The target was elongation factor P-like protein.

Target sequence (possibly a single domain): MKASEMKKGSIVEYNNGTYQIRDIQRSSPQGRGGNVRFRFVMYSVPGGSKLEASFDADEMLTAVELLRREASFSYKDGEAFVFLDEEDYTLYTLEAEAIGDNAGYISEGLSGCYVQLIDASPVALQLPQHVVLEVVDTPPELKGGTATKRPKPAKLITGIEVMVPEYITTGERILVNTTTGAFGGRAS

Starting minibinder: QLSPKERFKILHYELRQQAKKAKAAEEEGDPEAAAASAARRRILEEQLEQAQAELKEEKEEEQ

Co-folded model of the target and the binder:
Amino acid sequence: MKASEMKKGSIVEYNNGTYQIRDIQRSSPQGRGGNVRFRFVMYSVPGGSKLEASFDADEMLTAVELLRREASFSYKDGEAFVFLDEEDYTLYTLEAEAIGDNAGYISEGLSGCYVQLIDASPVALQLPQHVVLEVVDTPPELKGGTATKRPKPAKLITGIEVMVPEYITTGERILVNTTTGAFGGRAS
Amino acid sequence: QLSPKERFKILHYELRQQAKKAKAAEEEGDPEAAAASAARRRILEEQLEQAQAELKEEKEEEQ
């Protein structure tokens, strides 16, 4: 695939790495006979390391497709997380490095995730916007007065902590926003 | 007789339960229970792979 045909979001293999293009800067050289050049700002997948590289417009690059498969959490295998493909029942193993900070949102019953594949290899996890997590410890509600509506900490079954309203009690299931880490309401 | 999909679901459930038992055995410091759990998990994984192959063959035949 020619460099001139690449778009923001395209995935390329370059220098034994896989990168997603985030920005494209086109330039024309002065004078006759020069090729248009493209400068890509791109980030490794996974890992997110920044790389900038320039190519002539007609330079051939290896484009790869990012596939997304709907999956549910199955179990942990040591530090790795195993996900079940909901359509074909393939099991995908994602190592702790590929999961990263998402680990705190993964618990039994999690569905609506997407496993991202490059050349049939699982490389990343996309969480749903909200997940349901059980509160395993939070201070009891203090009733009475108008001065008691302060948020309080709640420890969740996955070990992370979220600030919740006073009315939330230990044993409740709550919605947590996976982007912000914030309380999103009661789940049941 | 169970269908391949039903067999997959049963084996998958058992595998998840075995992973929980292995974690509990490690936390209690029980190496014999951890080893037994790991051995059982390997058997279940092999059986699950067989069930997955049967499901993929069914899907291909339906197309």
């Amino acid at each position: 695939m020619k460099a001139s045909e690449m778009k923001k979001g395209s995935i390329v293999e370059y220098n034994n790495g896989t990168y997603q293009i985030r920005d494209i800067q086109r330039s024309s050289p002065q004078g006759r006979g020069g090729n248009v050049r493209f400068r890509f700002v791109m980030y490794s997948v996974p890992g997110g390391s920044k790389l900038e590289a320039s190519f002539d417009a007609d330079e051939m690059l290896t484009a790869v497709e990012l596939l997304r498969r709907e999956a549910s959490f199955s179990y942990k295998d040591g530090e790795a997380f195993v996900f079940l493909d909901e359509e074909d029942y393939t099991l995908y193993t994602l190592e702790a490095e590929a999961i990263g900070d998402n680990a705190g949102y993964i618990s039994e019953g999690l569905s609506g995730c997407y496993v991202q594949l490059i050349d049939a290899s699982p490389v990343a996890l996309q969480l749903p916007q909200h997940v349901v997590l059980e509160v395993v410890d939070t201070p009891p509600e203090l009733k009475g007065g108008t001065a008691t509506k302060r948020p309080k900490p709640a420890k969740l079954i996955t070990g992370i902590e979220v600030m919740v309203p006073e009315y939330i009690t230990t044993g409740e299931r709550i919605l947590v926003n996976t982007t912000t880490g914030a309380f999103g309401g009661r789940a049941s | 007789q169970l269908s391949p999909k039903e067999r997959f679901k049963i084996l998958h459930y058992e595998l998840r339960q075995q992973a929980k038992k292995a974690k509990a055995a490690e936390e209690e410091g029980d190496p014999e229970a951890a080893a037994a759990s790991a051995a059982r998990r390997r058997i279940l994984e092999e059986q699950l792979e067989q069930a997955q192959a049967e499901l993929k063959e069914e899907k291909e035949e339906e197309q």

None of these binders was made or tested, so all structures and binding effects are predictions.

The first variant changed the binder's lysine 5 to glutamate and lysine 56 to isoleucine. Lys5, on helix 1, had lain against the target's Tyr89 and hydrogen-bonded to it, while Lys56, on helix 2, had no lasting contact. The predicted effect on binding was about neutral, so the starting design remained the template. Glu5 kept the hydrogen bond but not the packing, and Ile56 met the target's Asp88. Small gains and losses may have cancelled.

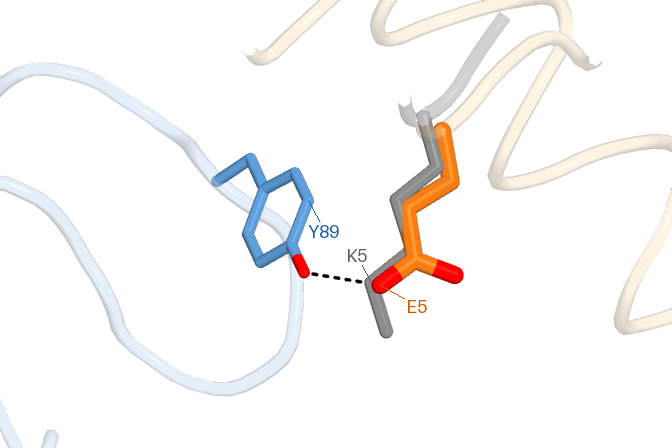
Lysine 5 to glutamate beside the target's Tyr89, with the old side chain gray, the new one orange and target residues blue. In every panel, a dashed line is a polar contact in that particular model; a bond that most other predictions lack is treated as absent in the text.

Next came leucine 15 to serine and arginine 41 to glutamate. Leu15 (helix 1) had rested on the target's Tyr75, and Arg41 (helix 2) had formed a salt bridge with its Asp77. After these replacements, the predicted affinity was lower. The binder could not be placed reliably. Serine offers an aromatic ring little surface, and glutamate would repel Asp77, so either could have been responsible.

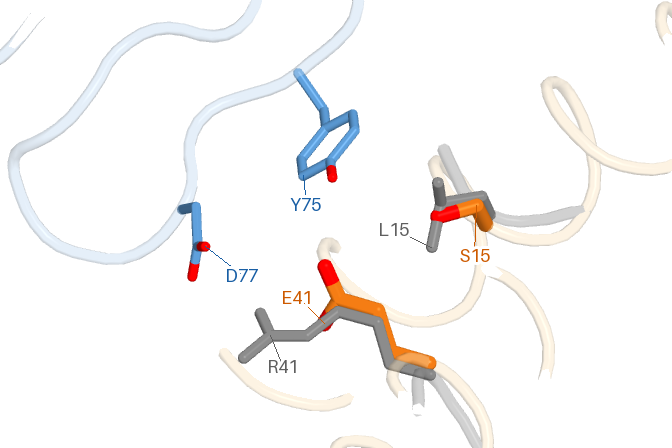
Leucine 15 to serine and arginine 41 to glutamate, overlaid on the template's pose near the target's Tyr75 and Asp77.

Arginine 16 to methionine was paired with glutamate 45 to glutamine. Arg16 (helix 1) had contacted the target's Ser74 and Tyr75, hydrogen-bonded to the Ser74 backbone and formed a salt bridge with its Glu108. Glu45 (helix 2) had only grazed Tyr75. The computed change in binding was negligible, and the template stayed. Met16 merely brushed Ser74 and Tyr75, but Gln45 gained a hydrogen bond to Tyr75, perhaps offsetting the loss.

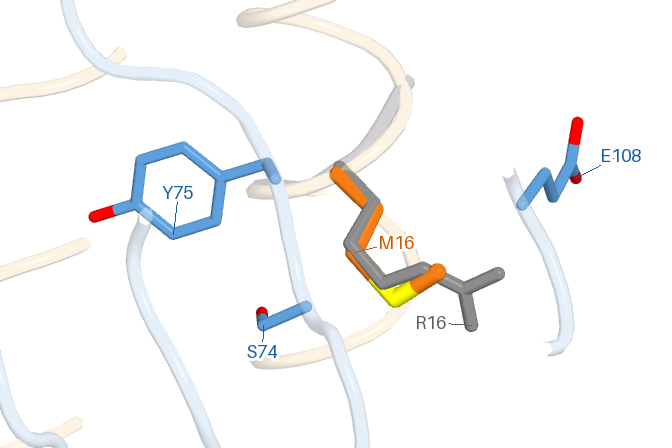
Arginine 16 to methionine, with the target's Ser74, Tyr75 and Glu108.

Another variant combined lysine 5 to valine with arginine 41 to serine, replacing the partners of the target's Tyr89 and Asp77. In terms of predicted binding, it was a step backward. No dependable pose emerged. Serine cannot form a salt bridge, and valine may have been too short to cover the ring.

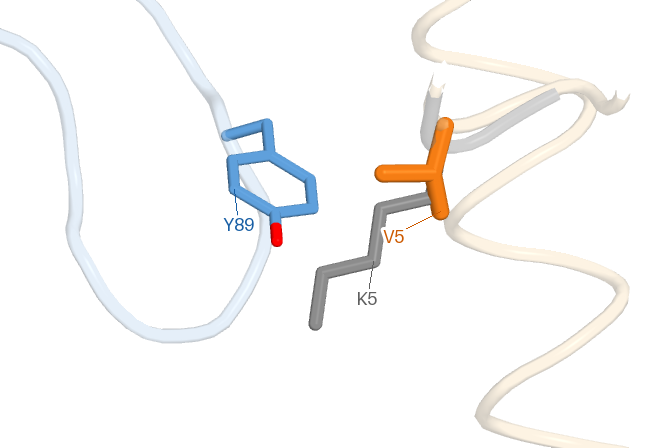
Lysine 5 to valine, next to the target's Tyr89.

The same contacts, with the target's Tyr89 and Asp77, were involved in lysine 5 to tyrosine and arginine 41 to asparagine. Modelled binding worsened sharply. The pose was again uncertain. Loss of the positive charge at 41 was a plausible common cause, although it had always come with a second replacement.

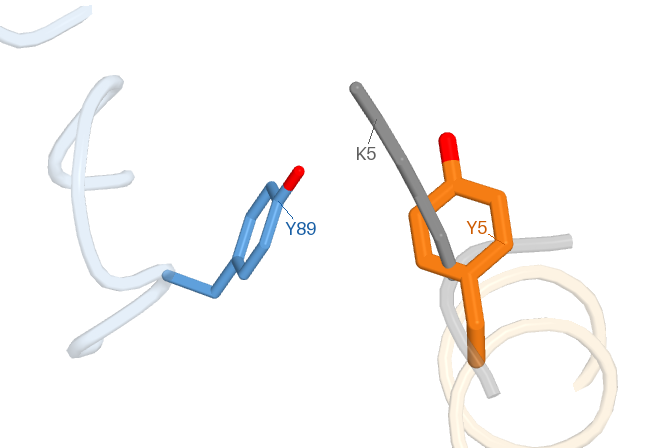
Lysine 5 to tyrosine, next to the target's Tyr89.

Lysine 5 to leucine was then tried with glutamine 52 to arginine. Both old residues had hydrogen-bonded to the target's Tyr89, with Gln52 (helix 2) reaching its backbone. The predicted effect was an improvement, and this variant became the template. Leu5 lay against Tyr89 without a hydrogen bond. Arg52 stretched across Tyr89 and the target's Thr90, hydrogen-bonding to the latter, while the binder's Glu45 picked up a hydrogen bond to the target's Tyr75. Leucine and arginine's long stem both plausibly suited the aromatic surface, but their contributions could not be separated.

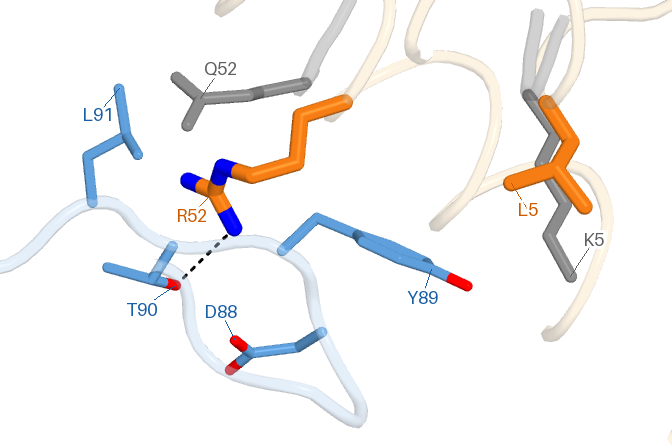
Glutamine 52 to arginine and lysine 5 to leucine, with the target's Asp88, Tyr89, Thr90 and Leu91.

The next variant carried arginine 16 to asparagine, glutamate 45 to isoleucine and arginine 52 to lysine. The old residues had hydrogen-bonded to the target's Ser74, Tyr75 and Thr90, respectively. Afterward, the expected affinity was far lower. With no trustworthy pose, the cause could only be guessed: asparagine is short, isoleucine has no polar group, and lysine lacks arginine's broad, flat tip.

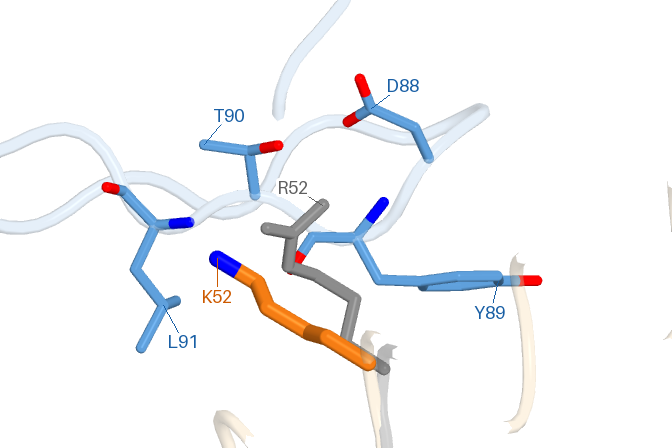
Arginine 52 to lysine, overlaid on the template's pose by the target's Asp88, Tyr89, Thr90 and Leu91.

Leucine 15 to glutamine and arginine 16 to tyrosine altered neighbors that had both touched the target's Tyr75. The predicted change in binding was a large decrease. The complex had no well-defined arrangement. Glutamine made a hydrophobic contact polar, and a rigid ring at 16 may have fitted poorly where a flexible chain had reached the target's Ser74.

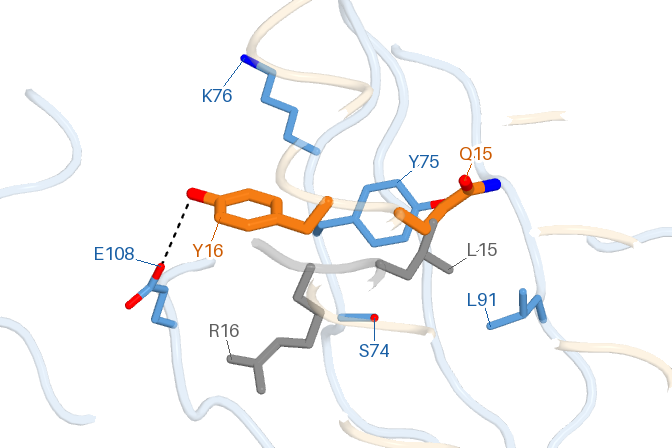
Arginine 16 to tyrosine and leucine 15 to glutamine, with the target's Ser74, Tyr75, Lys76, Leu91 and Glu108.

Arginine 16 to tyrosine was also combined with glutamate 45 to tryptophan, at positions that had hydrogen-bonded to the target's Ser74 and Tyr75. For modelled binding, this was a long step back from the template. Again the binder found no convincing placement. Two bulky rings may have crowded the area around Tyr75.

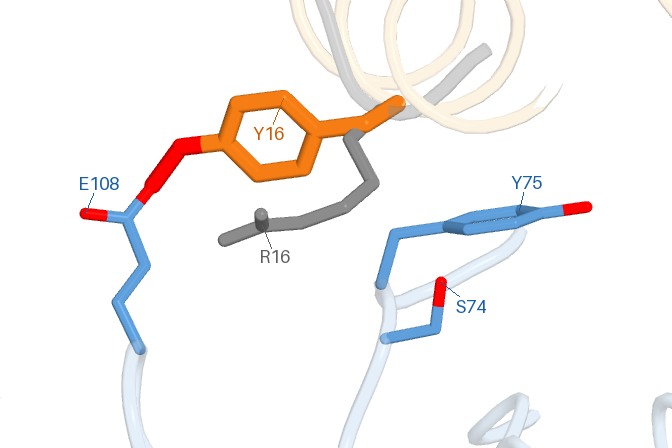
Arginine 16 to tyrosine, near the target's Ser74, Tyr75 and Glu108.

Then came lysine 20 to arginine and arginine 52 to glutamine. Lys20 (helix 1) had formed a salt bridge with the target's Glu108, and Arg52 had covered its Tyr89 and Thr90. Predicted binding weakened. Arg20 kept the salt bridge and added packing, but Gln52 returned to the Tyr89 backbone and gave up Thr90. The binder's Arg16 also lost its bridge to Glu108, and Glu45 its hydrogen bond to the target's Tyr75. This was consistent with arginine being preferable at 52, though Arg20 might also have competed with Arg16.

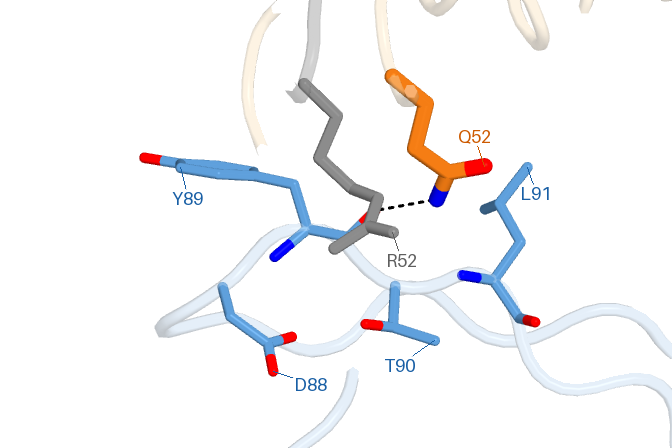
Arginine 52 to glutamine, with the target's Asp88, Tyr89, Thr90 and Leu91.

Leucine 5 to methionine, arginine 16 to glutamate and arginine 52 to histidine were tried together. Leu5 and Arg52 had lain on the target's Tyr89, and Arg16 had bridged to its Glu108. The computed effect was a steep reduction in binding. The pose was unresolved. Glu16 would have faced a like charge at Glu108, and histidine probably lacked arginine's reach.

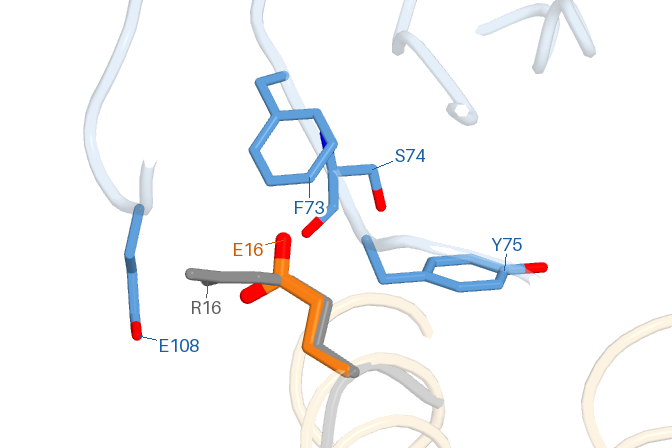
Arginine 16 to glutamate, overlaid on the template's pose near the target's Phe73, Ser74, Tyr75 and Glu108.

Arginine 16 to glutamine came with leucine 55 to isoleucine. Arg16 had engaged the target's Ser74, Tyr75 and Glu108, and Leu55 (helix 2) had sat against its Tyr89. After these replacements, the predicted affinity was higher, making this the new template. Gln16 kept only the hydrogen bond to the Ser74 backbone, and Ile55 stayed on Tyr89. The binder's Glu45 and Leu48 lost contact with the target's Tyr75 and Leu91, respectively. The contacts did not explain the gain, but the salt bridge at 16 appeared dispensable.

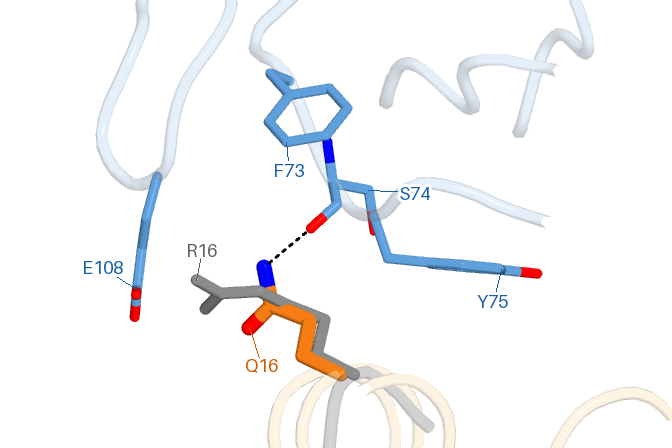
Arginine 16 to glutamine, with the target's Phe73, Ser74, Tyr75 and Glu108.

The following variant had alanine 19 to leucine, arginine 52 to tyrosine and isoleucine 55 to glutamate. Ala19 (helix 1) had nestled against the target's Tyr75, Arg52 had spanned its Asp88, Tyr89 and Thr90, and Ile55 had touched Tyr89. The modelled change in binding was a marked decrease. No reliable pose remained. Leucine may have overfilled alanine's space, while Glu55 put a negative charge near an already acidic target loop.

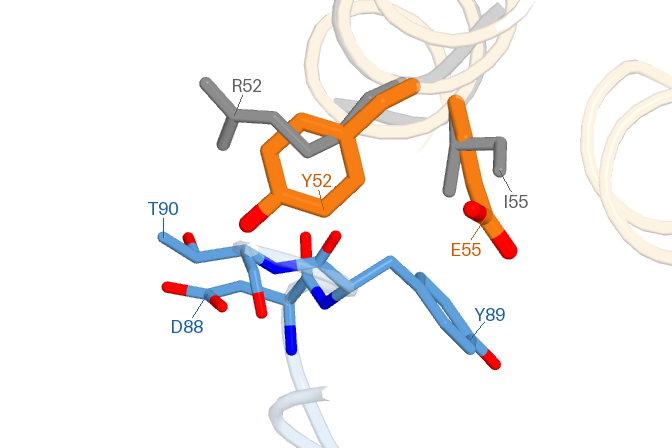
Arginine 52 to tyrosine and isoleucine 55 to glutamate, overlaid on the template's pose by the target's Asp88, Tyr89 and Thr90.

Leucine 5 to glutamine and leucine 15 to glutamine replaced the side chains resting on the target's Tyr89 and Tyr75. In terms of predicted binding, this fell far behind the template. Gln5 hardly reached Tyr89, and the binder's Arg52 lost its hydrogen bond to the target's Thr90. Gln15 still lay against Tyr75 and even hydrogen-bonded to it. That bond apparently could not make up for the lost hydrophobic surface.

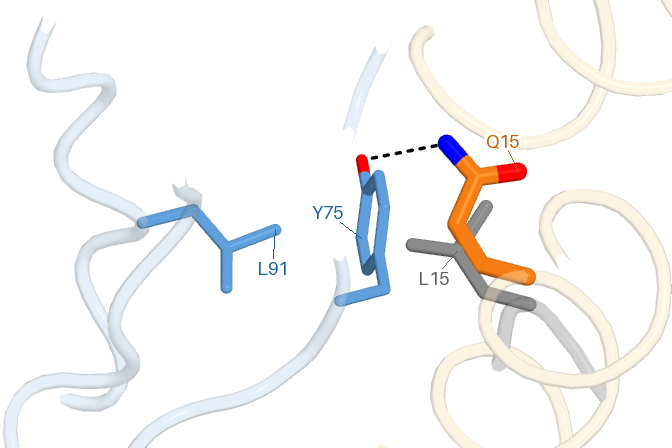
Leucine 15 to glutamine, with the target's Tyr75 and Leu91.

Lysine 23 to methionine, on helix 1, was combined with serine 37 to alanine and alanine 38 to arginine, on helix 2. None of the old residues had touched the target consistently. Predicted binding improved, and this variant became the template. Met23 settled against the target's Lys76, while Ala37 and Arg38 made no lasting contact. The binder's Arg41 now also leaned on the target's Tyr75, and Glu45 regained its hydrogen bond there. Removing a positive charge near Lys76 may have helped, as may alanine's preference for helices, but no replacement was isolated.

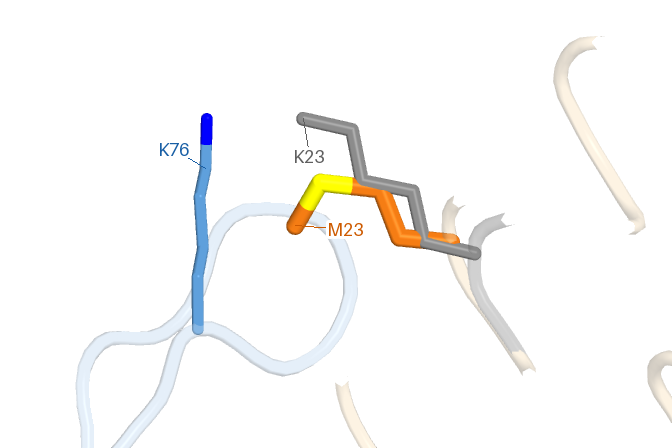
Lysine 23 to methionine, beside the target's Lys76.

Phenylalanine 8 to isoleucine was paired with arginine 41 to lysine. Phe8 (helix 1) had touched the target's Leu84 and Tyr89, and Arg41 its Tyr75 and Asp77. The predicted effect was a reduction in binding. Lys41 preserved both the packing and the salt bridge, but Ile8 no longer reached Leu84. The binder's Lys59 lost its hydrogen bond to the target's Glu87 backbone. Meanwhile, the binder's Arg52 gained bonds to the target's Asp88 and Tyr89 backbone, and Leu48 returned to its Leu91. The smaller side chain at 8 was the likelier cause, though unproven.

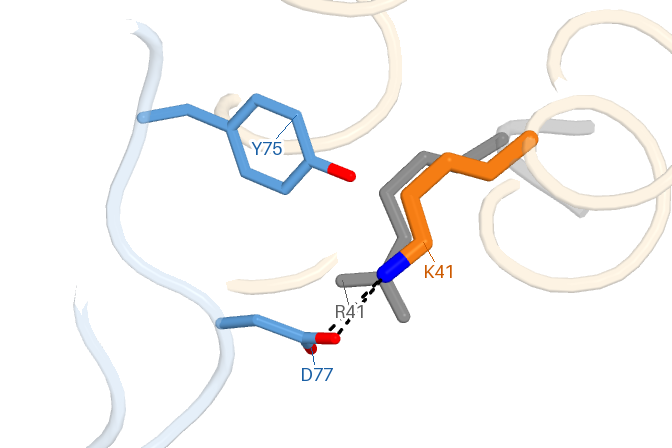
Arginine 41 to lysine, with the target's Tyr75 and Asp77.

The best design was therefore the template carrying Leu5, Gln16, Met23, Ala37, Arg38, Arg52 and Ile55. It was predicted to bind far better than the starting design, with a confidently modelled interface.

Final sequence: QLSPLERFKILHYELQQQAKKAMAAEEEGDPEAAAAARARRRILEEQLEQARAEIKEEKEEEQ

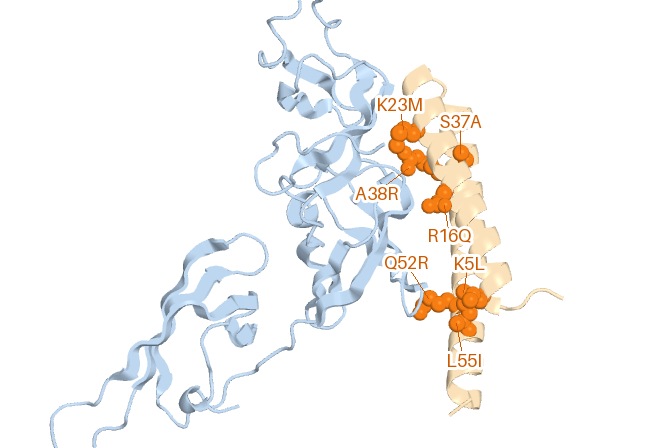
The final complex, with the target pale blue, the binder pale orange and the side chains that differ from the start as orange spheres.

Overall, the predictions favored covering two tyrosines on the target's strands. Around Tyr89, they favored hydrophobic side chains at binder positions 5, 8 and 55, with Phe8 large enough to reach the target's Leu84, plus a long arginine at 52. Around Tyr75, they favored leucine at 15, a small alanine at 19 and a hydrogen-bonding residue at 45, with methionine at 23 against the neighboring Lys76.

The favored polar contacts were a positive charge at binder position 41 for the target's Asp77, Lys20 for its Glu108, His12 and Gln16 for its Ser74, and Lys59 for its Glu87 backbone. Since replacements always came in groups, the warnings are inferences: the predictions argued against removing the positive charge at 41, polar residues at 15, glutamate at 16 or 55, and bulky rings at 16 or 45.